Target, a eukaryotic adenylate kinase isoenzyme 6 homolog: MVRKRPNILVTGTPGTGKTTTSSALAEATQLRHINVGDLVKAKNLHDGWDDELDCYIINEDLVCDELEDTMEEGGNIVDYHGCDFFPERWFDLVVVLQTDNTVLYDRLTRRGYSESKLSNNIECEIFQTLLEEAKESYLQDIVLPLKSDSIQDISTNLSTLTEWIRRWQPST

Starting binder, a nanobody: EVQLQASGGGLVQAGGSLRLSCAASRSISDALSGGWYRQAPGKQRELVASIFFNDTTMYPDSVKGRFAISRDNAENTVYLQMNSLKPEDTAVYYCNTVEPPRQRFWGQGTQVTVSS

Predicted starting complex, target first:
Amino acid sequence: MVRKRPNILVTGTPGTGKTTTSSALAEATQLRHINVGDLVKAKNLHDGWDDELDCYIINEDLVCDELEDTMEEGGNIVDYHGCDFFPERWFDLVVVLQTDNTVLYDRLTRRGYSESKLSNNIECEIFQTLLEEAKESYLQDIVLPLKSDSIQDISTNLSTLTEWIRRWQPST
Amino acid sequence: EVQLQASGGGLVQAGGSLRLSCAASRSISDALSGGWYRQAPGKQRELVASIFFNDTTMYPDSVKGRFAISRDNAENTVYLQMNSLKPEDTAVYYCNTVEPPRQRFWGQGTQVTVSS
């Protein structure tokens, strides 16, 4: 089946600007912004709360079941800090946002992250854990890392992705 | 349909250099990405370089610093510059492009043989 508009995953460590980038991109292109974190919360697609990491323990099967028809329609920007449980066939492009360690530290500290949660996420970004997970989960020719250190980077990324979406054509 | 022609392979001594070319039958300016892969006998095909529409490049650790991918949209060609070649780089090299929406086109391979 050939969808008429693309599906894009925007992933990255918390604090890399996924939701800001995804929301602005959706507005510029009229694609649907799917914030998986919000969806999990709103529809109880989880197996409870992790007190150490201050996040829901997501139920991956329920998330995939919930999104299957929407992803089949196409025209979606999926925003989530993970990538390895989505069906590979859902995405035409997988964007991995990357943020300088110092900038990320400051952003997460401002969010009020606990010492444990802050340390875990900074380590994740230092080792580029999301990029490596994306390379293992998707064909590498659709996994695109983008720098996201500043508002200028976000603006550049929006222009880049908007133009790609405009030129995107289904296979004839 | 895009047809790709890979060329530039050959026999080279260790430490030498080669430049591979992947010429496309039509414009590649709208491609999501272009890439070079290699396959040695009895091994799985592996990516050695990719370049995206925004000129972001990616390399595995095994070739980083030695290989450089580039493209020339005016010539509809993707290049792979291979420097400091080692015998373990011996393989058939294949190029591809990924066109919207997710169609992959592959060139026929070009043999690179690096002698010790």

The site on the target spans a helical face carrying Thr160, Glu163, Trp164, Arg167 and Trp168, strand residues Leu93, Leu144 and Pro145, and loops bearing the acidic Asp92 and Asp141. All three nanobody CDR loops reach it. Numbering runs sequentially along each chain, not by an antibody scheme.

Every structure and change in binding here is a prediction, not a measurement. Each variant is built from and compared with the best design so far, called the parent.

## Variant 1: CDR2 and CDR3

Problem: What does F53I/T56V/R102S/Q103R do to the starting nanobody?

Solution: Predicted binding is stronger, and this becomes the parent. The pose shifts. Binder Ile53 gives up phenylalanine's contact with target Leu144 and lies along the helix against Thr160, Glu163, Trp164 and Arg167. Binder Ala31 and Asn54 gain hydrogen bonds to target Arg167 and Thr160, respectively.

Those gains may outweigh the losses: binder Val56 only grazes the target, positions 102 and 103 lose their steady contacts, and the salt bridges from binder Asp30 and Arg102 disappear. No single edit can take the credit.

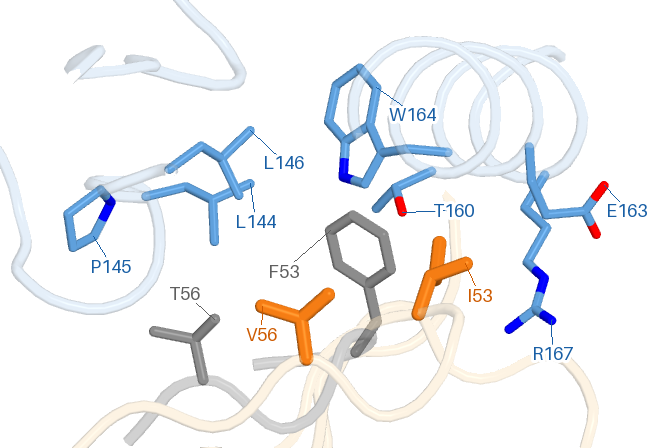
F53I/T56V near target Leu144, Thr160, Trp164 and Arg167, with old side chains gray, new ones orange and target residues blue. Only one of the repeated predictions is pictured each time, with dashes for its possible hydrogen bonds; some don't hold up in repeat predictions, and the text doesn't count them.

## Variant 2: Two added acids

Problem: How does S29I/I53V/N54E/V98D, spread over all three loops, fare?

Solution: Predicted binding is far weaker, with no reliable pose. In the parent, binder Asn54 hydrogen-bonds to target Thr160, and binder Val98 sits beside target Asp141. New acids there could be repelled by the target's Glu163 and Asp141, though the other two edits may also matter.

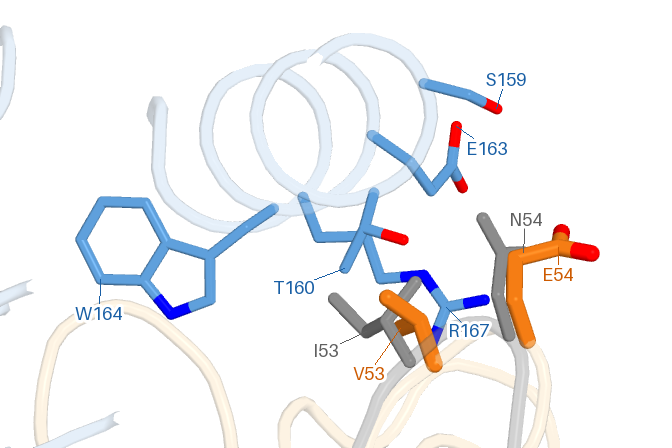
I53V/N54E laid onto the parent's pose, near target Thr160, Glu163 and Trp164.

## Variant 3: Neighbors in CDR1

Problem: What follows from D30G/A31K?

Solution: The model predicts much weaker binding and cannot place the nanobody with confidence. Binder Asp30 only brushes target Arg167 in the parent, while Ala31 bonds to that arginine through its backbone. Lysine may bring unwelcome positive charge, and glycine may loosen the loop.

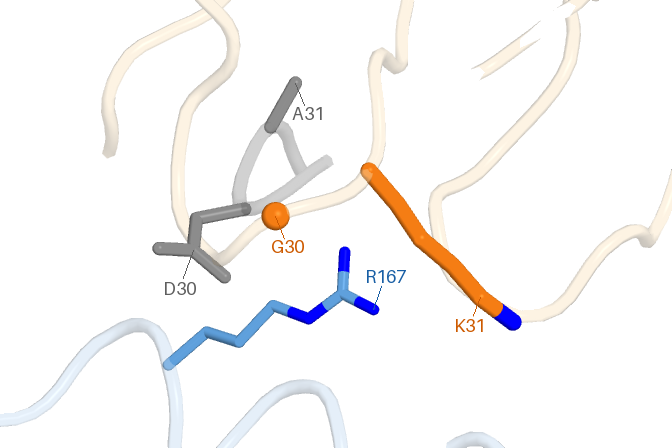
D30G/A31K laid onto the parent's pose, beside target Arg167.

## Variant 4: One smaller, one larger

Problem: How do the nonpolar swaps I53V/P100L, in CDR2 and CDR3, compare with the parent?

Solution: Predicted binding drops sharply, and no dependable pose emerges. Binder Ile53 and Pro100 both rest against target Arg167 in the parent. Valine offers the helix less surface, and leucine lacks proline's backbone restraint; either could be the cost.

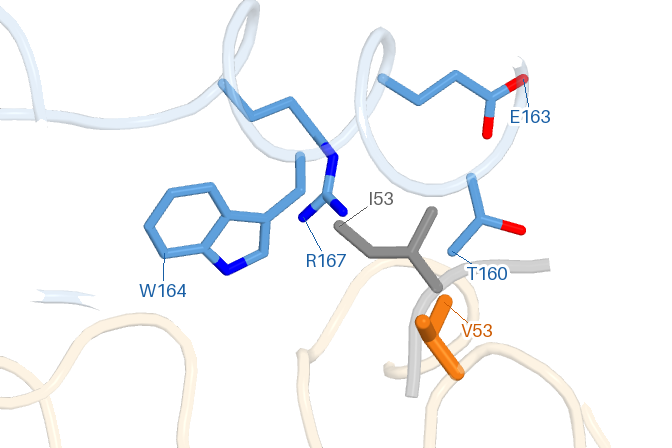
I53V beside target Thr160, Glu163, Trp164 and Arg167.

## Variant 5: Leucines and serines

Problem: What happens with D30L/F52S/I53L/P101S, which touches every CDR?

Solution: Binding is predicted to be far weaker, and the placement is uncertain. The parent sets binder Phe52 against target Leu144 and binder Pro101 against target Trp168. Small, polar serines are probably poor substitutes on those greasy surfaces, but the leucines are not tested separately.

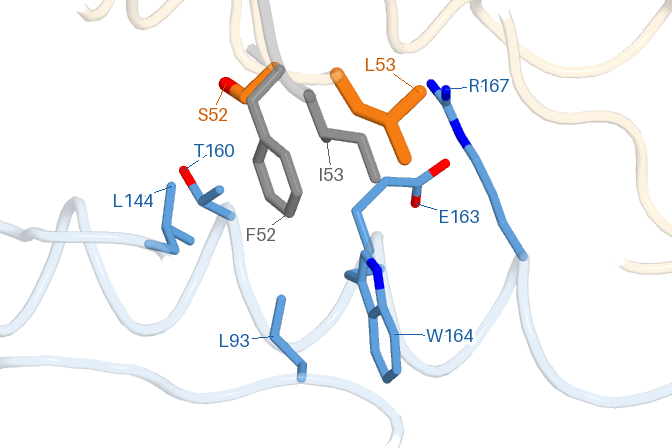
F52S/I53L laid onto the parent's pose, near target Leu93, Leu144 and Trp164.

## Variant 6: Methionine and tryptophan

Problem: What is the effect of F52M/P100W, in CDR2 and CDR3?

Solution: Predicted binding is much weaker, without a convincing pose. A flexible chain replaces the binder's ring against target Leu144, and a bulky indole replaces the compact proline against target Arg167. Both are hydrophobic, which suggests that shape matters too.

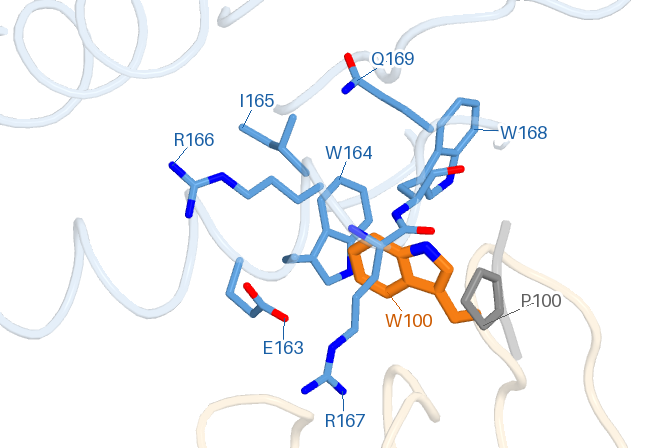
P100W laid onto the parent's pose, near target Trp164, Arg167 and Trp168.

## Variant 7: Position 30

Problem: What does D30W do on its own in CDR1?

Solution: This edit greatly weakens predicted binding and leaves the pose unresolved. Binder Asp30 hardly touches target Arg167, so lost contacts do not explain the result. Tryptophan may crowd the interface or reshape the loop.

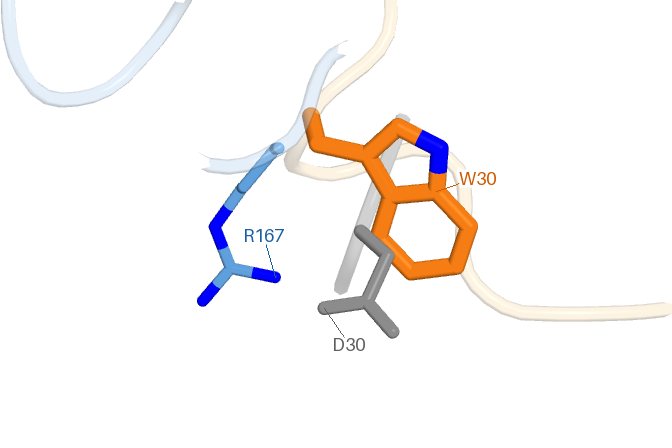
D30W beside target Arg167.

## Variant 8: Four nonpolar positions

Problem: Where does L32V/F52Y/I53G/P100L, across the three loops, leave the design?

Solution: Predicted binding ends up far weaker, with no trustworthy pose. Binder Leu32 and Ile53 both cover target Trp164 and Arg167 in the parent, so shrinking them plausibly strips packing from the helix. The effects of tyrosine and Leu100 cannot be separated from that.

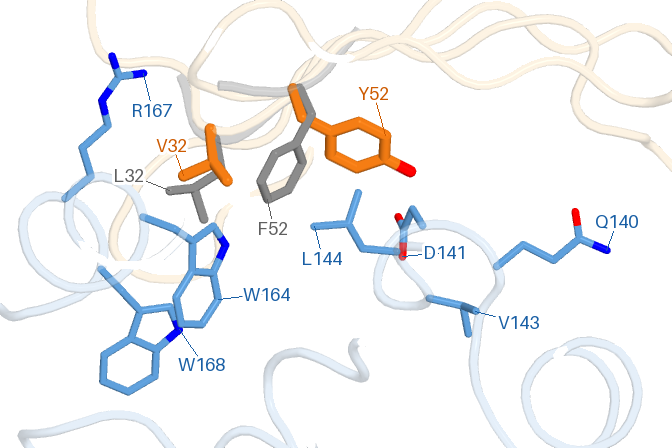
L32V/F52Y laid onto the parent's pose, near target Leu144, Trp164 and Arg167.

## Variant 9: CDR1 and CDR2

Problem: How does the nanobody respond to S29N/D30K/F52V/I53L?

Solution: The prediction is for much weaker binding, and the model settles on no pose. Binder position 30 turns positive near target Arg167, while Val52 has less reach toward target Leu144 than the parent's ring. Either might contribute, as might the reshaped side chains at 29 and 53.

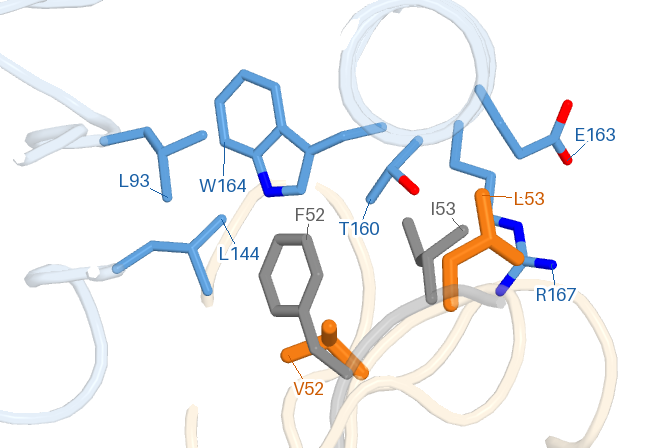
F52V/I53L laid onto the parent's pose, near target Leu144, Thr160 and Trp164.

## Variant 10: A CDR1 stretch and position 104

Problem: What comes of D30Q/A31L/L32Q/R104G?

Solution: Predicted binding is far weaker, and the nanobody adopts a different pose. Binder Gln32 hydrogen-bonds to the backbone of target Ser159, where leucine had packed against Trp164 and Arg167. The other edited positions make no steady contact, so Ala31's bond to target Arg167 and Arg104's salt bridge to target Asp141 are gone. The new bond seems poor compensation.

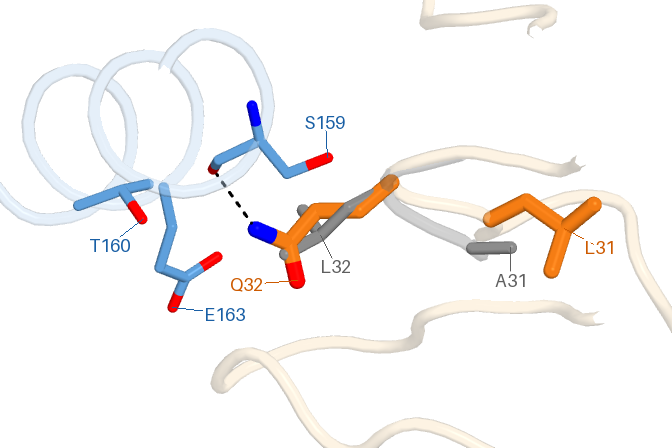
A31L/L32Q, with the parent laid onto the new pose, near target Ser159, Thr160 and Glu163.

## Variant 11: Position 52

Problem: What does F52W do on its own in CDR2?

Solution: It strengthens predicted binding and is carried forward. Binder Phe52 packed only against target Leu144. Tryptophan keeps that contact and extends to target Leu93, Asp141, Ile142, Val143 and Trp164. The larger ring appears to fill a mostly hydrophobic patch between strands and helix, and here the gain belongs to one edit.

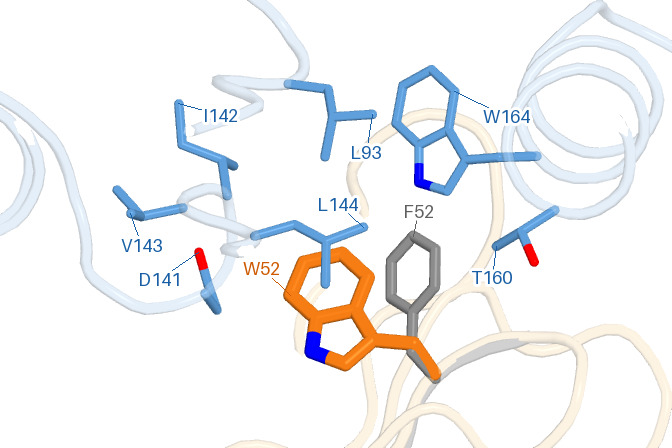
F52W among target Leu93, Ile142, Leu144 and Trp164.

## Variant 12: A leucine and three small residues

Problem: How does D30L/N54G/N96G/P101A, involving all three loops, compare?

Solution: Predicted binding is weaker. Binder Gly54 loses the hydrogen bond to target Thr160, and Gly96 loses a faint contact with target Asp141. Binder Ala101 trades proline's packing and hydrogen bond at target Trp168 for a backbone bond with Gln169, and binder Leu32 also leaves Trp168. The looser hold on the helix may explain the decline. Binder Leu30, like aspartate, just skims target Arg167.

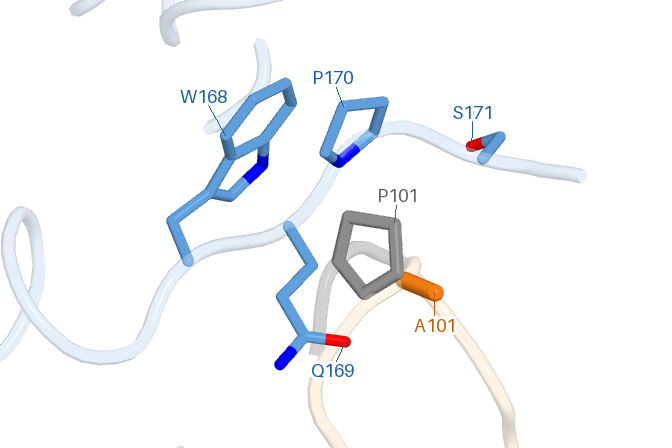
P101A near target Trp168, Gln169 and Pro170.

## Variant 13: Polar for polar

Problem: What do the CDR1 and CDR3 edits S29N/D30E/S102Q/R104K bring?

Solution: They make predicted binding far weaker, though the edited positions keep their main contacts. Binder Lys104 retains the salt bridge to target Asp141, and Gln102 gains a bond to the backbone of target Asp92. Elsewhere, binder Asn54 loses target Thr160, and binder Pro100 moves from Arg167 to Gln169. These changes do not readily explain so large a drop.

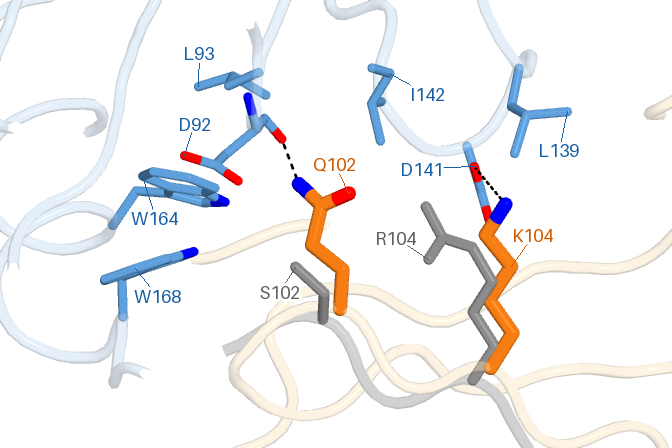
S102Q/R104K near target Asp92, Leu139 and Asp141.

## Variant 14: Position 33

Problem: What does one added methyl group, S33T in CDR1, do?

Solution: Weaker binding is predicted. Serine and threonine alike make only glancing contact with target Asp141, but binder Trp52 loses its packing against target Trp164. The branched side chain may nudge that ring out of place.

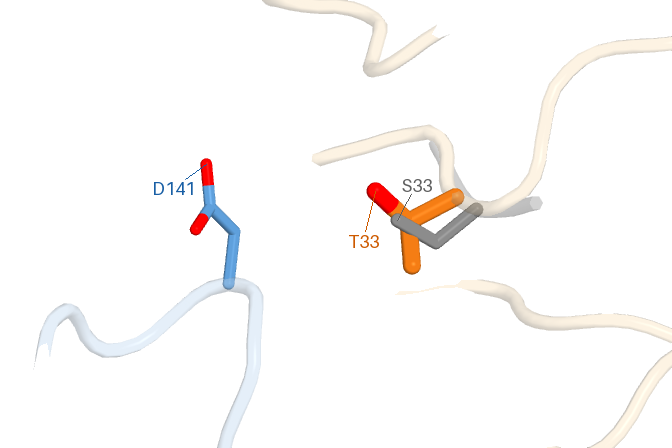
S33T beside target Asp141.

## Variant 15: Isoleucine and glycine

Problem: How does M58I/P101G, in CDR2 and CDR3, fare?

Solution: Predicted binding is stronger, making this the new parent. Binder Ile58 keeps methionine's contact with target Pro145 and adds Leu144. Binder Gly101 gives up packing on target Trp168 but bonds to it backbone to backbone. Binder Asn96 gains a hydrogen bond to target Asp141, and binder Ser102 gains bonds to Asp92 and Trp168, while framework Leu47 stops packing on target Gln140. Glycine may let CDR3 settle, though neither edit is isolated.

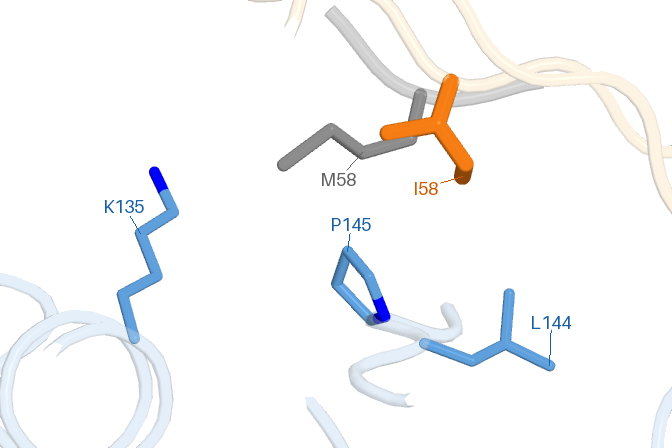
M58I near target Lys135, Leu144 and Pro145.

## Variant 16: Position 52 with CDR3

Problem: What results from W52F/V98R/P100M/G101V?

Solution: Predicted binding falls steeply, and the pose becomes unreliable. Phenylalanine undoes the earlier gain at binder position 52. The other edits enlarge binder residues lying against target Asp141, Arg167 and Trp168, which could crowd CDR3.

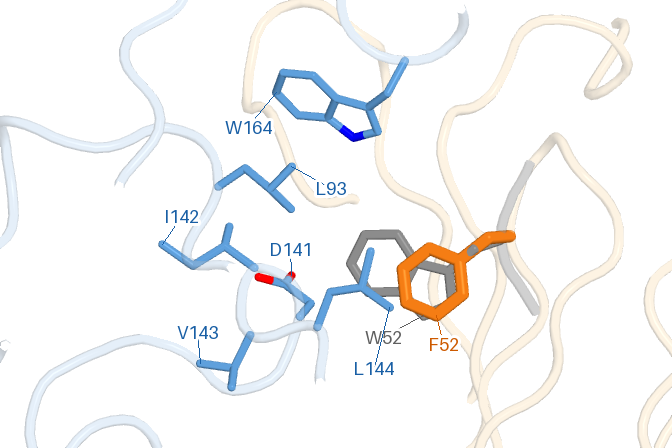
W52F laid onto the parent's pose, near target Leu93, Ile142, Leu144 and Trp164.

## Variant 17: Position 98

Problem: What does V98K do on its own in CDR3?

Solution: Predicted binding is much weaker, with no credible pose. Binder Val98 packs against target Asp141, so lysine might seem a natural partner, but binder Arg104 already pairs with that acid. Variants carrying aspartate or arginine at 98 also lost their poses, consistent with a snug spot that suits a compact, uncharged residue.

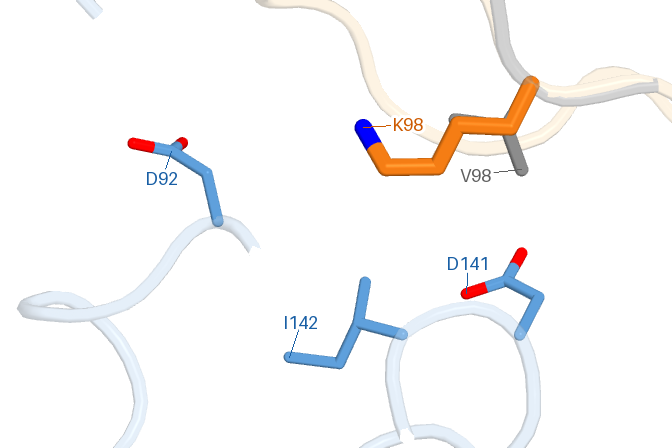
V98K laid onto the parent's pose, near target Asp92, Asp141 and Ile142.

## Variant 18: Two close analogs

Problem: How does L32I/R104K, in CDR1 and CDR3, compare with the parent?

Solution: Far weaker binding is predicted, and the nanobody has no well-defined placement. Binder Leu32 packs against target Trp164, Arg167 and Trp168, where isoleucine's different branching may fit poorly. Binder Arg104 lies on target Leu139 and pairs with Asp141. Lysine kept that bridge in variant 13, yet that variant also fell, so either edit could be responsible.

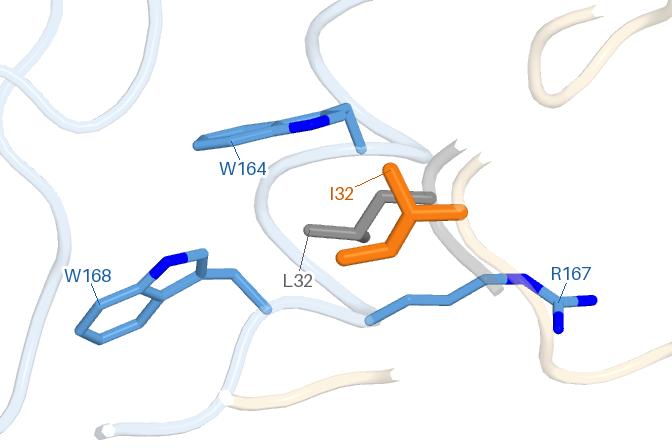
L32I near target Trp164, Arg167 and Trp168.

## What the target wants

The best design is variant 15, which carries F52W/F53I/T56V/M58I/P101G/R102S/Q103R. Its interface is modelled with confidence, and its predicted binding is far stronger than the starting nanobody's.

Final sequence: EVQLQASGGGLVQAGGSLRLSCAASRSISDALSGGWYRQAPGKQRELVASIWINDVTIYPDSVKGRFAISRDNAENTVYLQMNSLKPEDTAVYYCNTVEPGSRRFWGQGTQVTVSS

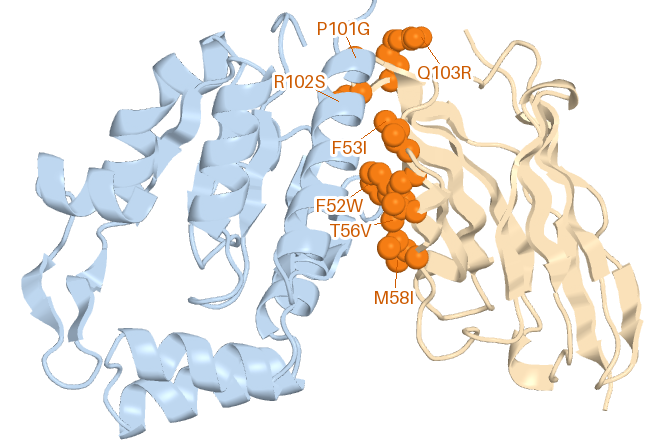
The whole final complex, with the target pale blue, the binder pale orange and side chains that differ from the start as orange spheres.

The predictions favor a hydrophobic center with a polar rim. The clearest preference is tryptophan at binder position 52, spanning target Leu93, Ile142, Leu144 and Trp164. Around it, binder Leu32, Ile53 and Pro100 cover the target helix, and binder Ile58 covers Leu144 and Pro145, though none of these was tested alone.

At the rim, the favored design uses the backbones of binder Ala31 and Gly101 to bond with target Arg167 and Trp168, and small polar side chains, Asn54 and Ser102, to reach Thr160 and Asp92. Target Asp141 is met by binder Asn96, a compact Val98 and a positive Arg104.

Single edits argue against tryptophan at binder position 30, threonine at 33 and lysine at 98. Combined edits suggest, less firmly, avoiding smaller residues at 32, 52 and 53, and bulkier ones at 100. Even conservative swaps can carry a large predicted cost on this surface.